The surface this binder covers is a mixed one: a patch of β-strands carrying both greasy and charged side chains, bordered by part of a helix and a few loops. It belongs to the thioesterase domain-containing protein from Corynebacterium, and the binder is a minibinder of 78 residues. Every structure and outcome here comes from a prediction model; nothing has been measured in the lab.

Target sequence: MSTEDNTNTSAQVHTTRIPVRWSDFDRFNHLNNVSYIEVAQEARTAFAQDEFAARGLPIPAVFVRRTEVDYFRPILPDTTAVEIDTTVVQIGTTSFTTHQSIKDRNGTVCCTVDCVQIAVDLATSSPRAITKHELGVLTQVADSAVINEATSADDSAEASADD

Starting binder sequence: SEEDELEERMFREFLKVFKEIKEKYPGIKSFKELQEAARIAAKEVRKRFGVSKYQKSGDPNYKRVRIYDFELPGFSSQ

Here is the predicted structure of the unmutated complex.
């Protein structure tokens, strides 16, 4: 039984290791900028597999609406895999934002990737509301501030309807 | 910001083009086919707006890149 963290100092984090290949390094012995984006996507796919499919839940279809990448430090060729942490930093009605930290073998954050994803109803090709089950999964990897905002808005709407 | 407004206009156009592709080719049904339709729509939208897939975002002294690739990501297959 884990206790939910009631502070902003701790969040559950999805962590995965994604292999990199020698061909992912450029002539300056740095990981190609495109490769950071590709491994971040692989990590988001792993997150979806681990947190939805492996738990018997359908993976939501999403459109990527925005990807923003901050490059801080090069990843050097002695790196055979990167460790990527994924958290959810914002949850809206139809959208959520993942924040990913791409770390080298020493645990140094070399790059961050923020990805805004829109839940989609593929039959209508339109954005749709995030379901309560999806919200439950997303909040498992969110900090307490994000959880409180997402659940407080929902609770307030419910309370108004009861009145 | 102008970048956020551009992105919003591009995303609306992406949704429109994606729907048009599905209407034109009603045989598109599998997830893989829908992913390909999304790739085509995203490429068309970037063409219409005159932007490359990888655009430098914000301050030139700051290494931030915004990516205009409105994709339907799939699951990693092993």
């Amino acid at each position: 039984m884990s206790t939910e963290d009631n502070t902003n100092t701790s969040a559950q984090v999805h962590t995965t290791r994604i292999p990199v290949r020698w061909s992912d390094f450029d002539r300056f012995n740095h990981l190609n900028n495109v490769s950071y984006i590709e491994v971040a996507q692989e990590a988001r796919t792993a997150f979806a597999q681990d947190e939805f499919a492996a738990r018997g839940l359908p993976i939501p279809a999403v459109f990527v609406r925005r990807t923003e990448v901050d490059y801080f430090r090069p990843i050097l060729p002695d790196t055979t895999a990167v460790e990527i942490d994924t958290t959810v930093v914002q949850i809206g009605t139809t959208s959520f934002t993942t924040h990913q930290s791409i770390k080298d073998r020493n645990g140094t954050v070399c790059c961050t990737v923020d990805c805004v994803q829109i839940a989609v109803d593929l039959a209508t090709s339109s954005p749709r509301a995030i379901t309560k089950h999806e919200l439950g999964v997303l909040t498992q990897v969110a900090d307490s501030a994000v959880i409180n905002e997402a659940t407080s808005a929902d609770d307030s709407a419910e309370a108004s309807a009861d009145d | 910001s102008e970048e956020d407004e551009l992105e919003e206009r591009m995303f609306r156009e992406f949704l429109k083009v994606f729907k048009e592709i599905k209407e034109k080719y009603p045989g598109i049904k599998s997830f893989k086919e829908l992913q390909e339709a999304a790739r085509i729509a995203a490429k068309e939208v970037r063409k219409r707006f005159g932007v490359s897939k990888y655009q430098k975002s914000g301050d030139p002294n700051y290494k931030r890149v915004r990516i205009y690739d409105f994709e339907l990501p799939g699951f990693s297959s092993q």

On the target, Phe63, Leu122 and Pro127 offer hydrophobic contact, while Arg65, Arg66, Glu68 and Asp70 bring charge. The starting binder lays its first helix over Phe63 and Ser125, with Glu7 reaching the target's Arg65 and Arg66. Its second strand pairs with the target strand around Thr67 to Tyr71, and its C-terminal loop runs past Val62 and Val64. Each mutant below is built on the baseline, the best design so far, and replaces it only if it is predicted to do better.

### Strand charges, a helix and the tail

What happens if the binder takes four swaps at once: Ala38 to Val, Arg64 to Glu, Arg66 to Lys and Glu71 to Leu? Predicted affinity falls by a large margin, and the baseline stays. Arg64 had a salt bridge with the target's Asp70, and Arg66 had one with the target's Glu68; neither survives. Glu71 also gives up its backbone pairing with Val64, while Val38 only grazes Phe63. A likely contributor is charge, since Glu64 puts a negative side chain near an already acidic stretch, but the four swaps can't be separated.

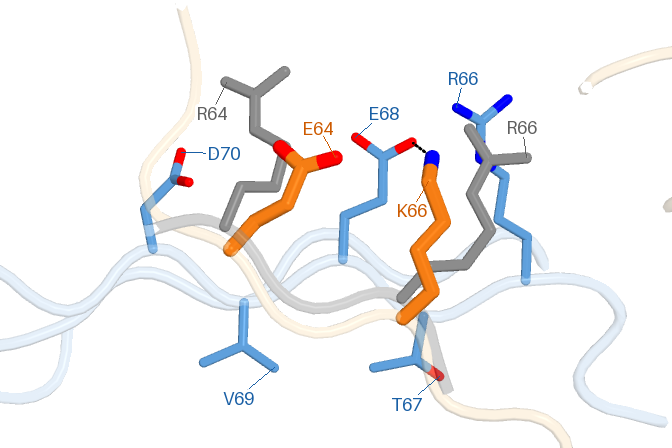
The binder's Arg64 to Glu and Arg66 to Lys swaps, old side chains in gray and new ones in orange, near the target's Arg66, Thr67, Glu68, Val69 and Asp70 in blue. Each close-up shows one of several predicted models, with close polar atoms joined by dashes; only those that persist from model to model count as bonds in the text.

### Threonine on the strand

Can the binder do without charge at two positions, with Glu8 to Thr on the first helix and Arg64 to Thr on the second strand? The predicted effect is close to nil, so the baseline is unchanged. Thr64 loses the salt bridge with the target's Asp70 but keeps a hydrogen bond and packing there. Thr8 picks up a hydrogen bond to the target's Arg65, which Glu8 had only approached. Small polar side chains can still hydrogen bond, which may be why the pair breaks even.

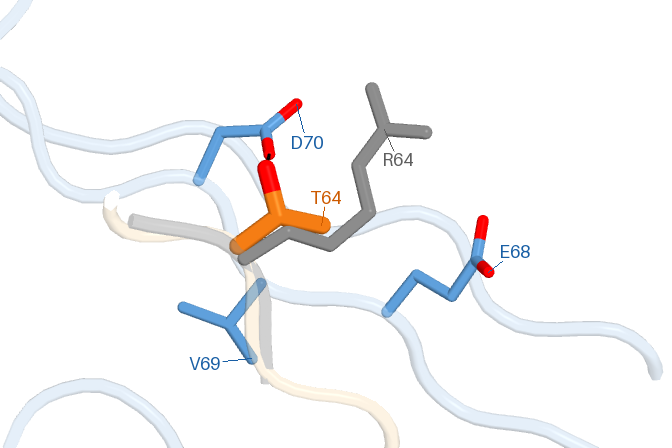
The binder's Arg64 to Thr swap beside the target's Glu68, Val69 and Asp70.

### A lysine at the serine pair

Does Lys19, on the binder's first helix, need its positive charge? In the Lys19 to Gln mutant, predicted affinity barely moves, and the baseline holds. Lysine packs on the target's Ser125 and hydrogen bonds to Ser126; glutamine hydrogen bonds to Ser125 instead. Serine is polar but uncharged, so a neutral polar partner plausibly serves about as well.

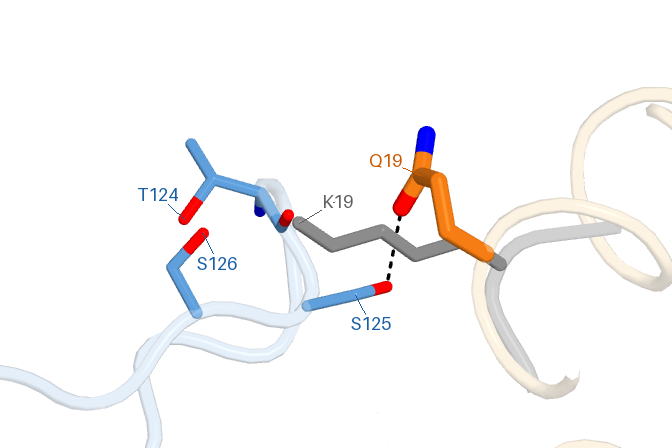
The binder's Lys19 to Gln swap near the target's Thr124, Ser125 and Ser126.

### Trading arginine and lysine

How does the binder respond when two positive residues change type, Lys47 to Arg on the second helix and Arg64 to Lys on the strand? This mutant is expected to be a stronger binder and becomes the new baseline. The contacts don't explain why. Residue 47 touches nothing steadily before or after, and Lys64 still packs on the target's Asp70 but without a steady salt bridge. Nearby, Lys63 even loses its backbone pairing with Tyr71. Since the swaps came together, the gain can't be assigned to either.

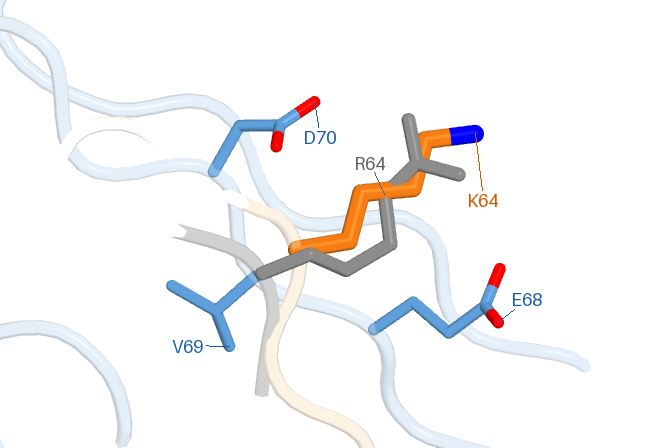
The binder's Arg64 to Lys swap beside the target's Glu68, Val69 and Asp70.

### A tyrosine in the loop

What does the loop residue Tyr62 contribute, if it is changed by Tyr62 to Glu? Very little, by this prediction: the mutant scores level with the baseline, which stays. Tyr62 had been joined to the target's Tyr71 only through the backbone, and Glu62 has no steady contact at all. Pro73 also stops packing on the target's Gln41. As the tyrosine side chain had no steady contact of its own, there was probably little for the swap to take away.

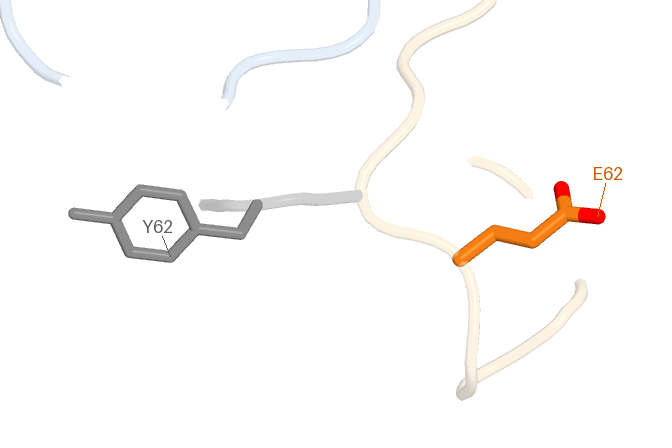
The binder's Tyr62 to Glu swap, with the old binder laid onto the new pose and no target residue close enough to be drawn.

### Aromatics on the first helix

Can tyrosine stand in for charged residues on the first helix? This mutant combines Glu7 to Tyr, Glu8 to Gln, Lys22 to Tyr and Asp59 to Leu. It is expected to be a much weaker binder, so the baseline stays. Tyr7 still packs on the target's Arg66, but Glu7's salt bridges with Arg65 and Arg66 are gone. Tyr22 loses hydrogen bonds to Ser125 and to the backbone of Leu122. Gln8 gains packing on Arg65, and residue 59 has no steady contact either way. Losing a negative charge opposite two arginines probably hurts, though the swaps share the blame.

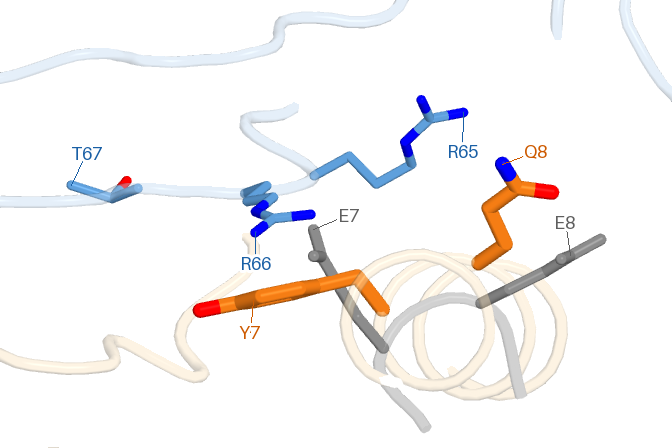
The binder's Glu7 to Tyr and Glu8 to Gln swaps near the target's Arg65, Arg66 and Thr67.

### Methionine at position 22

What if Lys22 becomes hydrophobic, through Lys22 to Met, alongside Lys56 to Glu on the first strand? Predicted affinity drops steeply, and the baseline is kept. Lys22 had hydrogen bonds to Ser125 and to the backbone of Leu122 on the target; Met22 merely skims Ser125. Phe31 and Leu72 also stop packing on Leu122. Methionine's side chain cannot replace lysine's hydrogen bonds, a plausible reason for the fall. Residue 56 has no steady contact in either version, but its share remains untested.

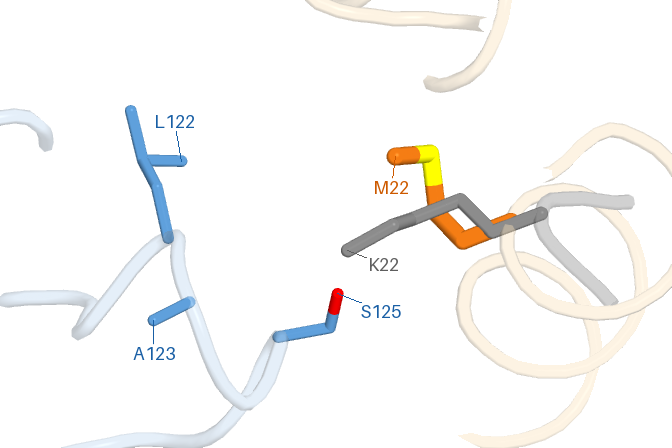
The binder's Lys22 to Met swap near the target's Leu122, Ala123 and Ser125.

### A proline in the C-terminal loop

What does a charged residue do in place of a rigid one, in the single swap Pro73 to Glu? It scores above the baseline and takes its place. Pro73 packed on the target's Gln41, Val62 and Val64. Glu73 keeps the Val64 packing and adds a salt bridge with Arg44, a hydrogen bond to Gln41 and backbone pairing with Val62. Opposite charges attract, so the new partnership with Arg44 is a reasonable explanation, and here no other swap clouds it.

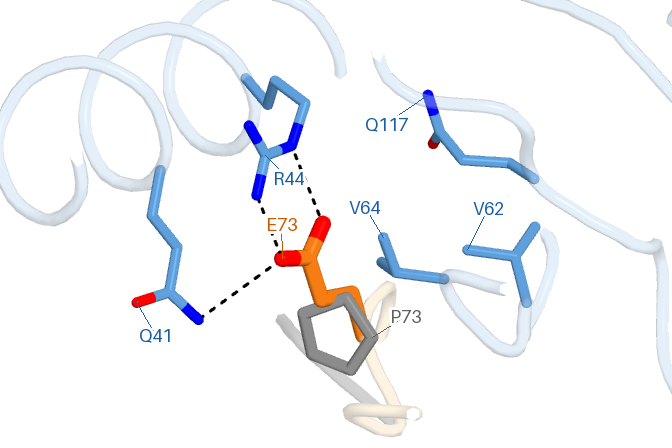
The binder's Pro73 to Glu swap among the target's Gln41, Arg44, Val62, Val64 and Gln117.

### Isoleucine or leucine off the interface

Does the shape of a greasy side chain matter at position 21, in the swap Ile21 to Leu? The mutant is predicted to bind about as well as the baseline, which remains. Neither residue has a steady contact with the target, and the two are similar in size and greasiness, so a flat result is unsurprising.

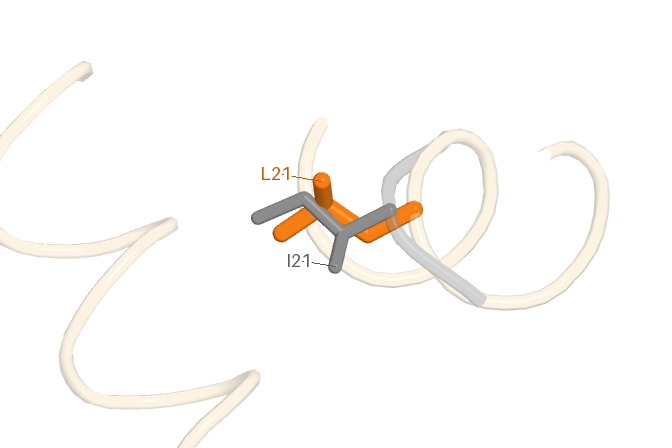
The binder's Ile21 to Leu swap, with no target residue close enough to be drawn.

### Asparagine beside the strand

How does position 63 take a smaller, neutral residue, in Lys63 to Asn? Predicted affinity is essentially unchanged, and the baseline stays. Lys63 only brushes the target's Val69, Asp70 and Tyr71, whereas Asn63 pairs with Tyr71 through the backbone. That extra pairing is not matched by a predicted gain, and the contacts don't say why.

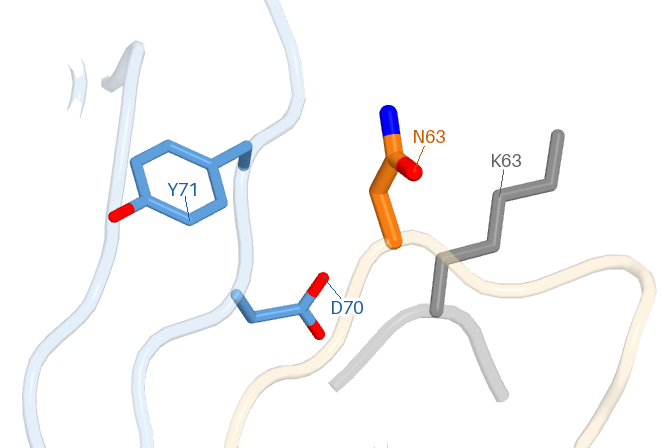
The binder's Lys63 to Asn swap near the target's Asp70 and Tyr71.

### A trimmed strand and a reversed charge

Can the binder accept Ile67 to Val on its strand together with Glu71 to Lys in its loop? The two versions come out roughly even, so the baseline does not change. Val67 keeps its backbone pairing with, and packing on, the target's Thr67, but loses contact with Ile37. Lys71 keeps its backbone pairing with Val64 and adds a hydrogen bond to Gln41, while Glu73 now packs on Gln41 rather than hydrogen bonding to it. These small gains and losses may simply offset each other.

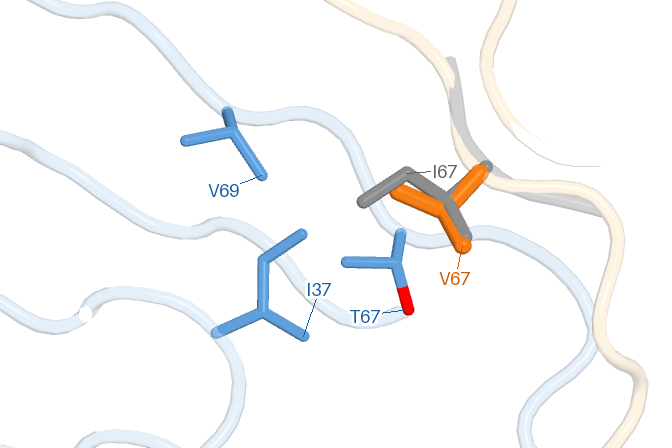
The binder's Ile67 to Val swap near the target's Ile37, Thr67 and Val69.

### Reshaping the helix and loop together

What follows from four modest-looking swaps: Phe11 to Leu, Leu15 to Met, Glu71 to Val and Glu73 to Asp? The predicted effect is strongly negative, and the baseline stays. Leu11 no longer packs on the target's Phe63, although Met15 still does. Asp73 keeps only the backbone pairing with Val62, losing Arg44 and Gln41. Aspartate has the same charge as glutamate but a shorter side chain, which may leave it short of those partners. The blame still belongs to the group.

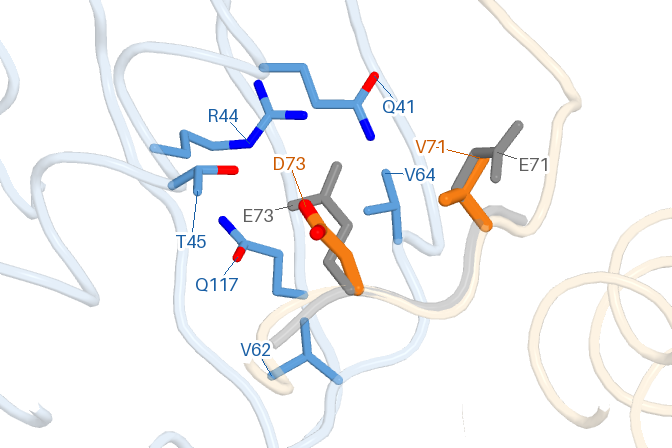
The binder's Glu71 to Val and Glu73 to Asp swaps among the target's Gln41, Arg44, Thr45, Val62, Val64 and Gln117.

### More aromatics, less grease on the helix

How does the interface take Phe14 to Lys, Lys64 to Tyr, Arg66 to Trp and Leu72 to Phe? It scores far below the baseline, which is retained. Lys14 has no steady contact where Phe14 had packed on the target's Phe63. Trp66 gains Ile37, Val69 and Tyr71 but gives up the salt bridge with Glu68, and Tyr64 moves from Asp70 to Tyr71. Phe72 keeps its hydrophobic neighbors and adds Ala61. Placing a charged residue where a greasy one met Phe63 is a likely cost, one of several possible here.

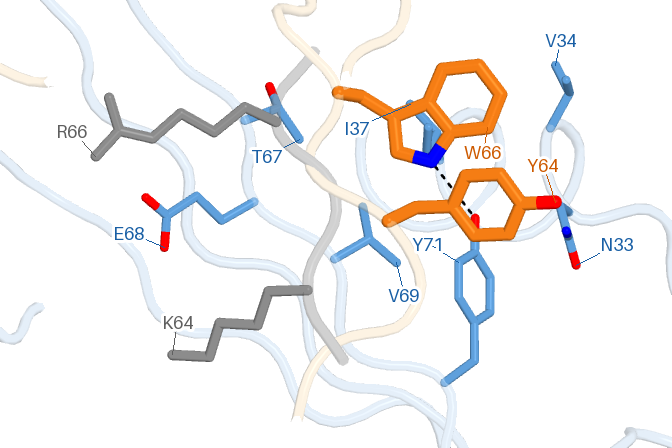
The binder's Lys64 to Tyr and Arg66 to Trp swaps among the target's Asn33, Val34, Ile37, Thr67, Glu68, Val69 and Tyr71.

### Aspartates in the loop

What if acidic residues spread through the loop, with Leu72 to Asp and Glu73 to Asp, plus Glu7 to Asp and Leu34 to Tyr on the helices? Predicted affinity falls heavily, leaving the baseline in place. Leu72 had packed on the target's Phe63 and Leu122; Asp72 has no steady contact. Asp73 loses the salt bridge with Arg44, and Asp7 loses those with Arg65 and Arg66, while Tyr34 still packs on Leu122. A charged side chain suits a greasy pocket poorly, so Asp72 is a plausible contributor, not a proven one.

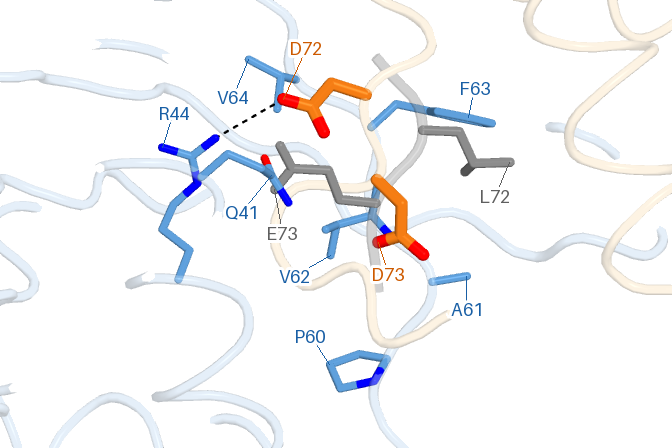
The binder's Leu72 to Asp and Glu73 to Asp swaps among the target's Gln41, Arg44, Pro60, Ala61, Val62, Phe63 and Val64.

### A hydroxyl near the tail

Does adding a polar group to an aromatic ring matter in Phe75 to Tyr? The model sees no real difference, and the baseline stands. Phe75 only grazes the target's Ile59, and Tyr75 makes similarly fleeting contact with Ile59, Pro60, Ala61 and Leu122. With such a loose hold either way, the added hydroxyl probably has little to act on.

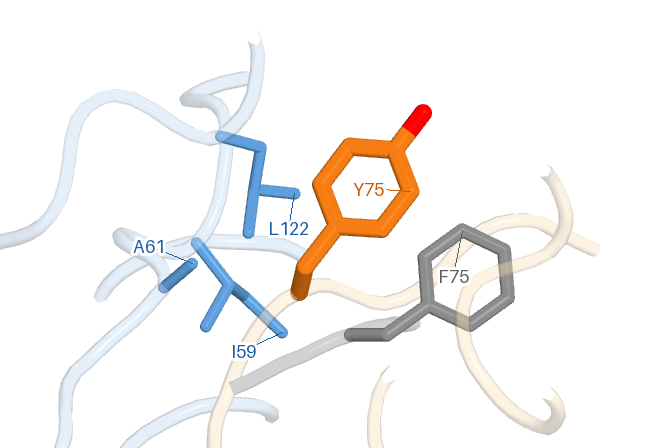
The binder's Phe75 to Tyr swap near the target's Ile59, Ala61 and Leu122.

### Tyrosine over the phenylalanine patch

Can Leu15 to Tyr work when joined by Leu34 to Ile, Ser57 to Ala and Phe70 to His? This mutant is expected to be a weaker binder, and the baseline stays. Yet Tyr15 keeps its packing on the target's Phe63 and Pro127 and gains hydrogen bonds to Ser126 and to the backbone of Ser125. His70 hydrogen bonds to the backbone of Val64 and Arg65. On the other side, Ile34 loses its packing on Leu122, and Lys22 loses its hydrogen bond to that residue's backbone. The contacts are too mixed to explain the result.

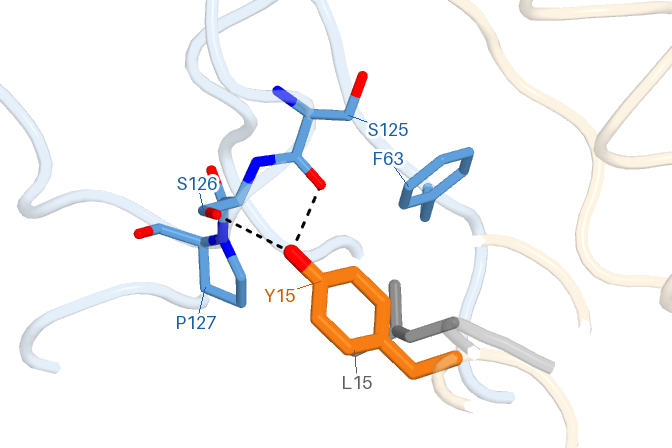
The binder's Leu15 to Tyr swap near the target's Phe63, Ser125, Ser126 and Pro127.

### Familiar swaps in new company

What happens when Lys63 to Asn, Ile67 to Val and Glu71 to Lys are combined with Glu8 to Lys? The combination scores above the baseline and becomes the new one. Asn63 pairs with and packs on the target's Tyr71, Lys71 hydrogen bonds to Gln41, and Lys64 regains a salt bridge with Asp70. Lys8 comes near the target's Asp162 without settling on it. The other three swaps had made no clear difference in earlier mutants, so the gain may come from Lys8 or from the combination; the contacts can't decide.

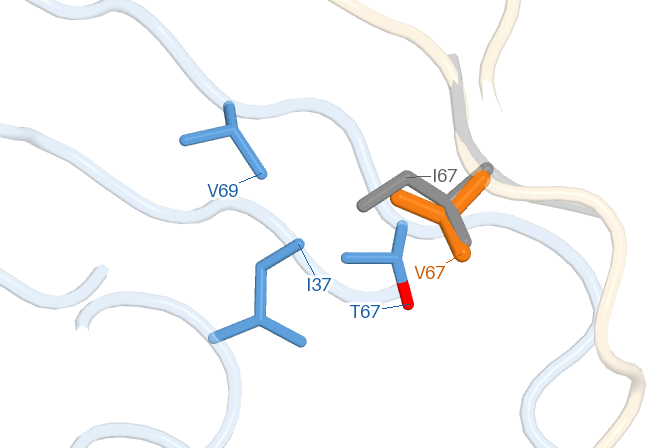
The binder's Ile67 to Val swap, now in a four-swap mutant, near the target's Ile37, Thr67 and Val69.

### Two hydrophobic side chains

How do Asn63 to Ile and Leu72 to Met fare together? Predicted affinity falls, and the baseline is kept. Ile63 retains both the pairing with and the packing on the target's Tyr71. Met72 still packs on Phe63 but loses Leu122, and Lys22 drops its hydrogen bond to the backbone of Leu122. Weaker hydrophobic contact at Leu122 may be part of the cause, though the swaps were not tried apart.

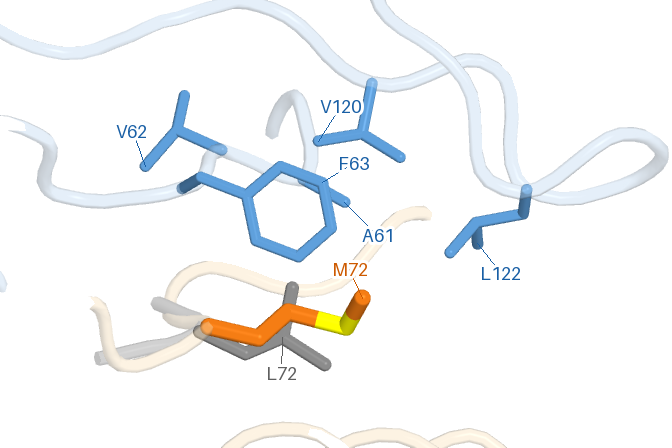
The binder's Leu72 to Met swap among the target's Ala61, Val62, Phe63, Val120 and Leu122.

### The design that stands

The best design overall is the baseline set by the mutant with Lys8, Asn63, Val67 and Lys71, which also carries Arg47, Lys64 and Glu73 from earlier. It is predicted to bind far more strongly than the starting binder.

Final binder sequence: SEEDELEKRMFREFLKVFKEIKEKYPGIKSFKELQEAARIAAKEVRRRFGVSKYQKSGDPNYNKVRVYDFKLEGFSSQ

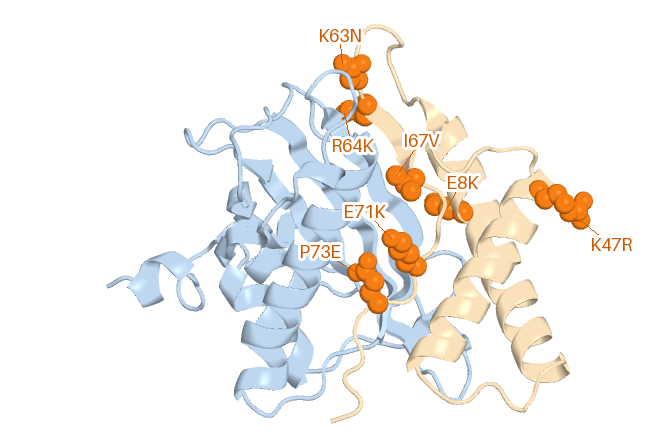
The whole predicted complex, target in pale blue and binder in pale orange, with the side chains that differ from the start shown as orange spheres.

### What this target wants from a binder

The predictions favor a greasy core with matched charges around it. At the core, binder residues Phe11, Phe14, Leu15 and Leu72 gather on the target's Phe63, with Leu72 also reaching Leu122. Every mutant that altered any of them did worse, whether the newcomer was polar or still hydrophobic, but always alongside other swaps. Keeping them is the cautious choice.

Around that core, charge should answer charge. The clearest lesson is Glu73, which improved the prediction on its own and meets the target's Arg44; the shorter aspartate appeared only in mutants that fell badly. Glu7 faces Arg65 and Arg66, and both replacements tried, tyrosine and aspartate, came in losing groups. Position 66 seems to want arginine opposite the target's Glu68. Position 64, near Asp70, accepts arginine, lysine or threonine, while glutamate and tyrosine featured only in poor combinations.

Lys22 appears to matter for its hydrogen bonds at Leu122 and Ser125, since tyrosine and methionine both came with large predicted losses. Position 71 takes glutamate or lysine, but leucine and valine turned up only in losing groups. Positions 19, 21, 62 and 75 look forgiving toward the single swaps tried, and so does 63 toward asparagine.

What to avoid, then, is negative charge beside Asp70, polar or charged residues over Phe63, and the loss of Lys22. Contact lists alone are an imperfect guide, as some mutants gained contacts without gaining predicted affinity.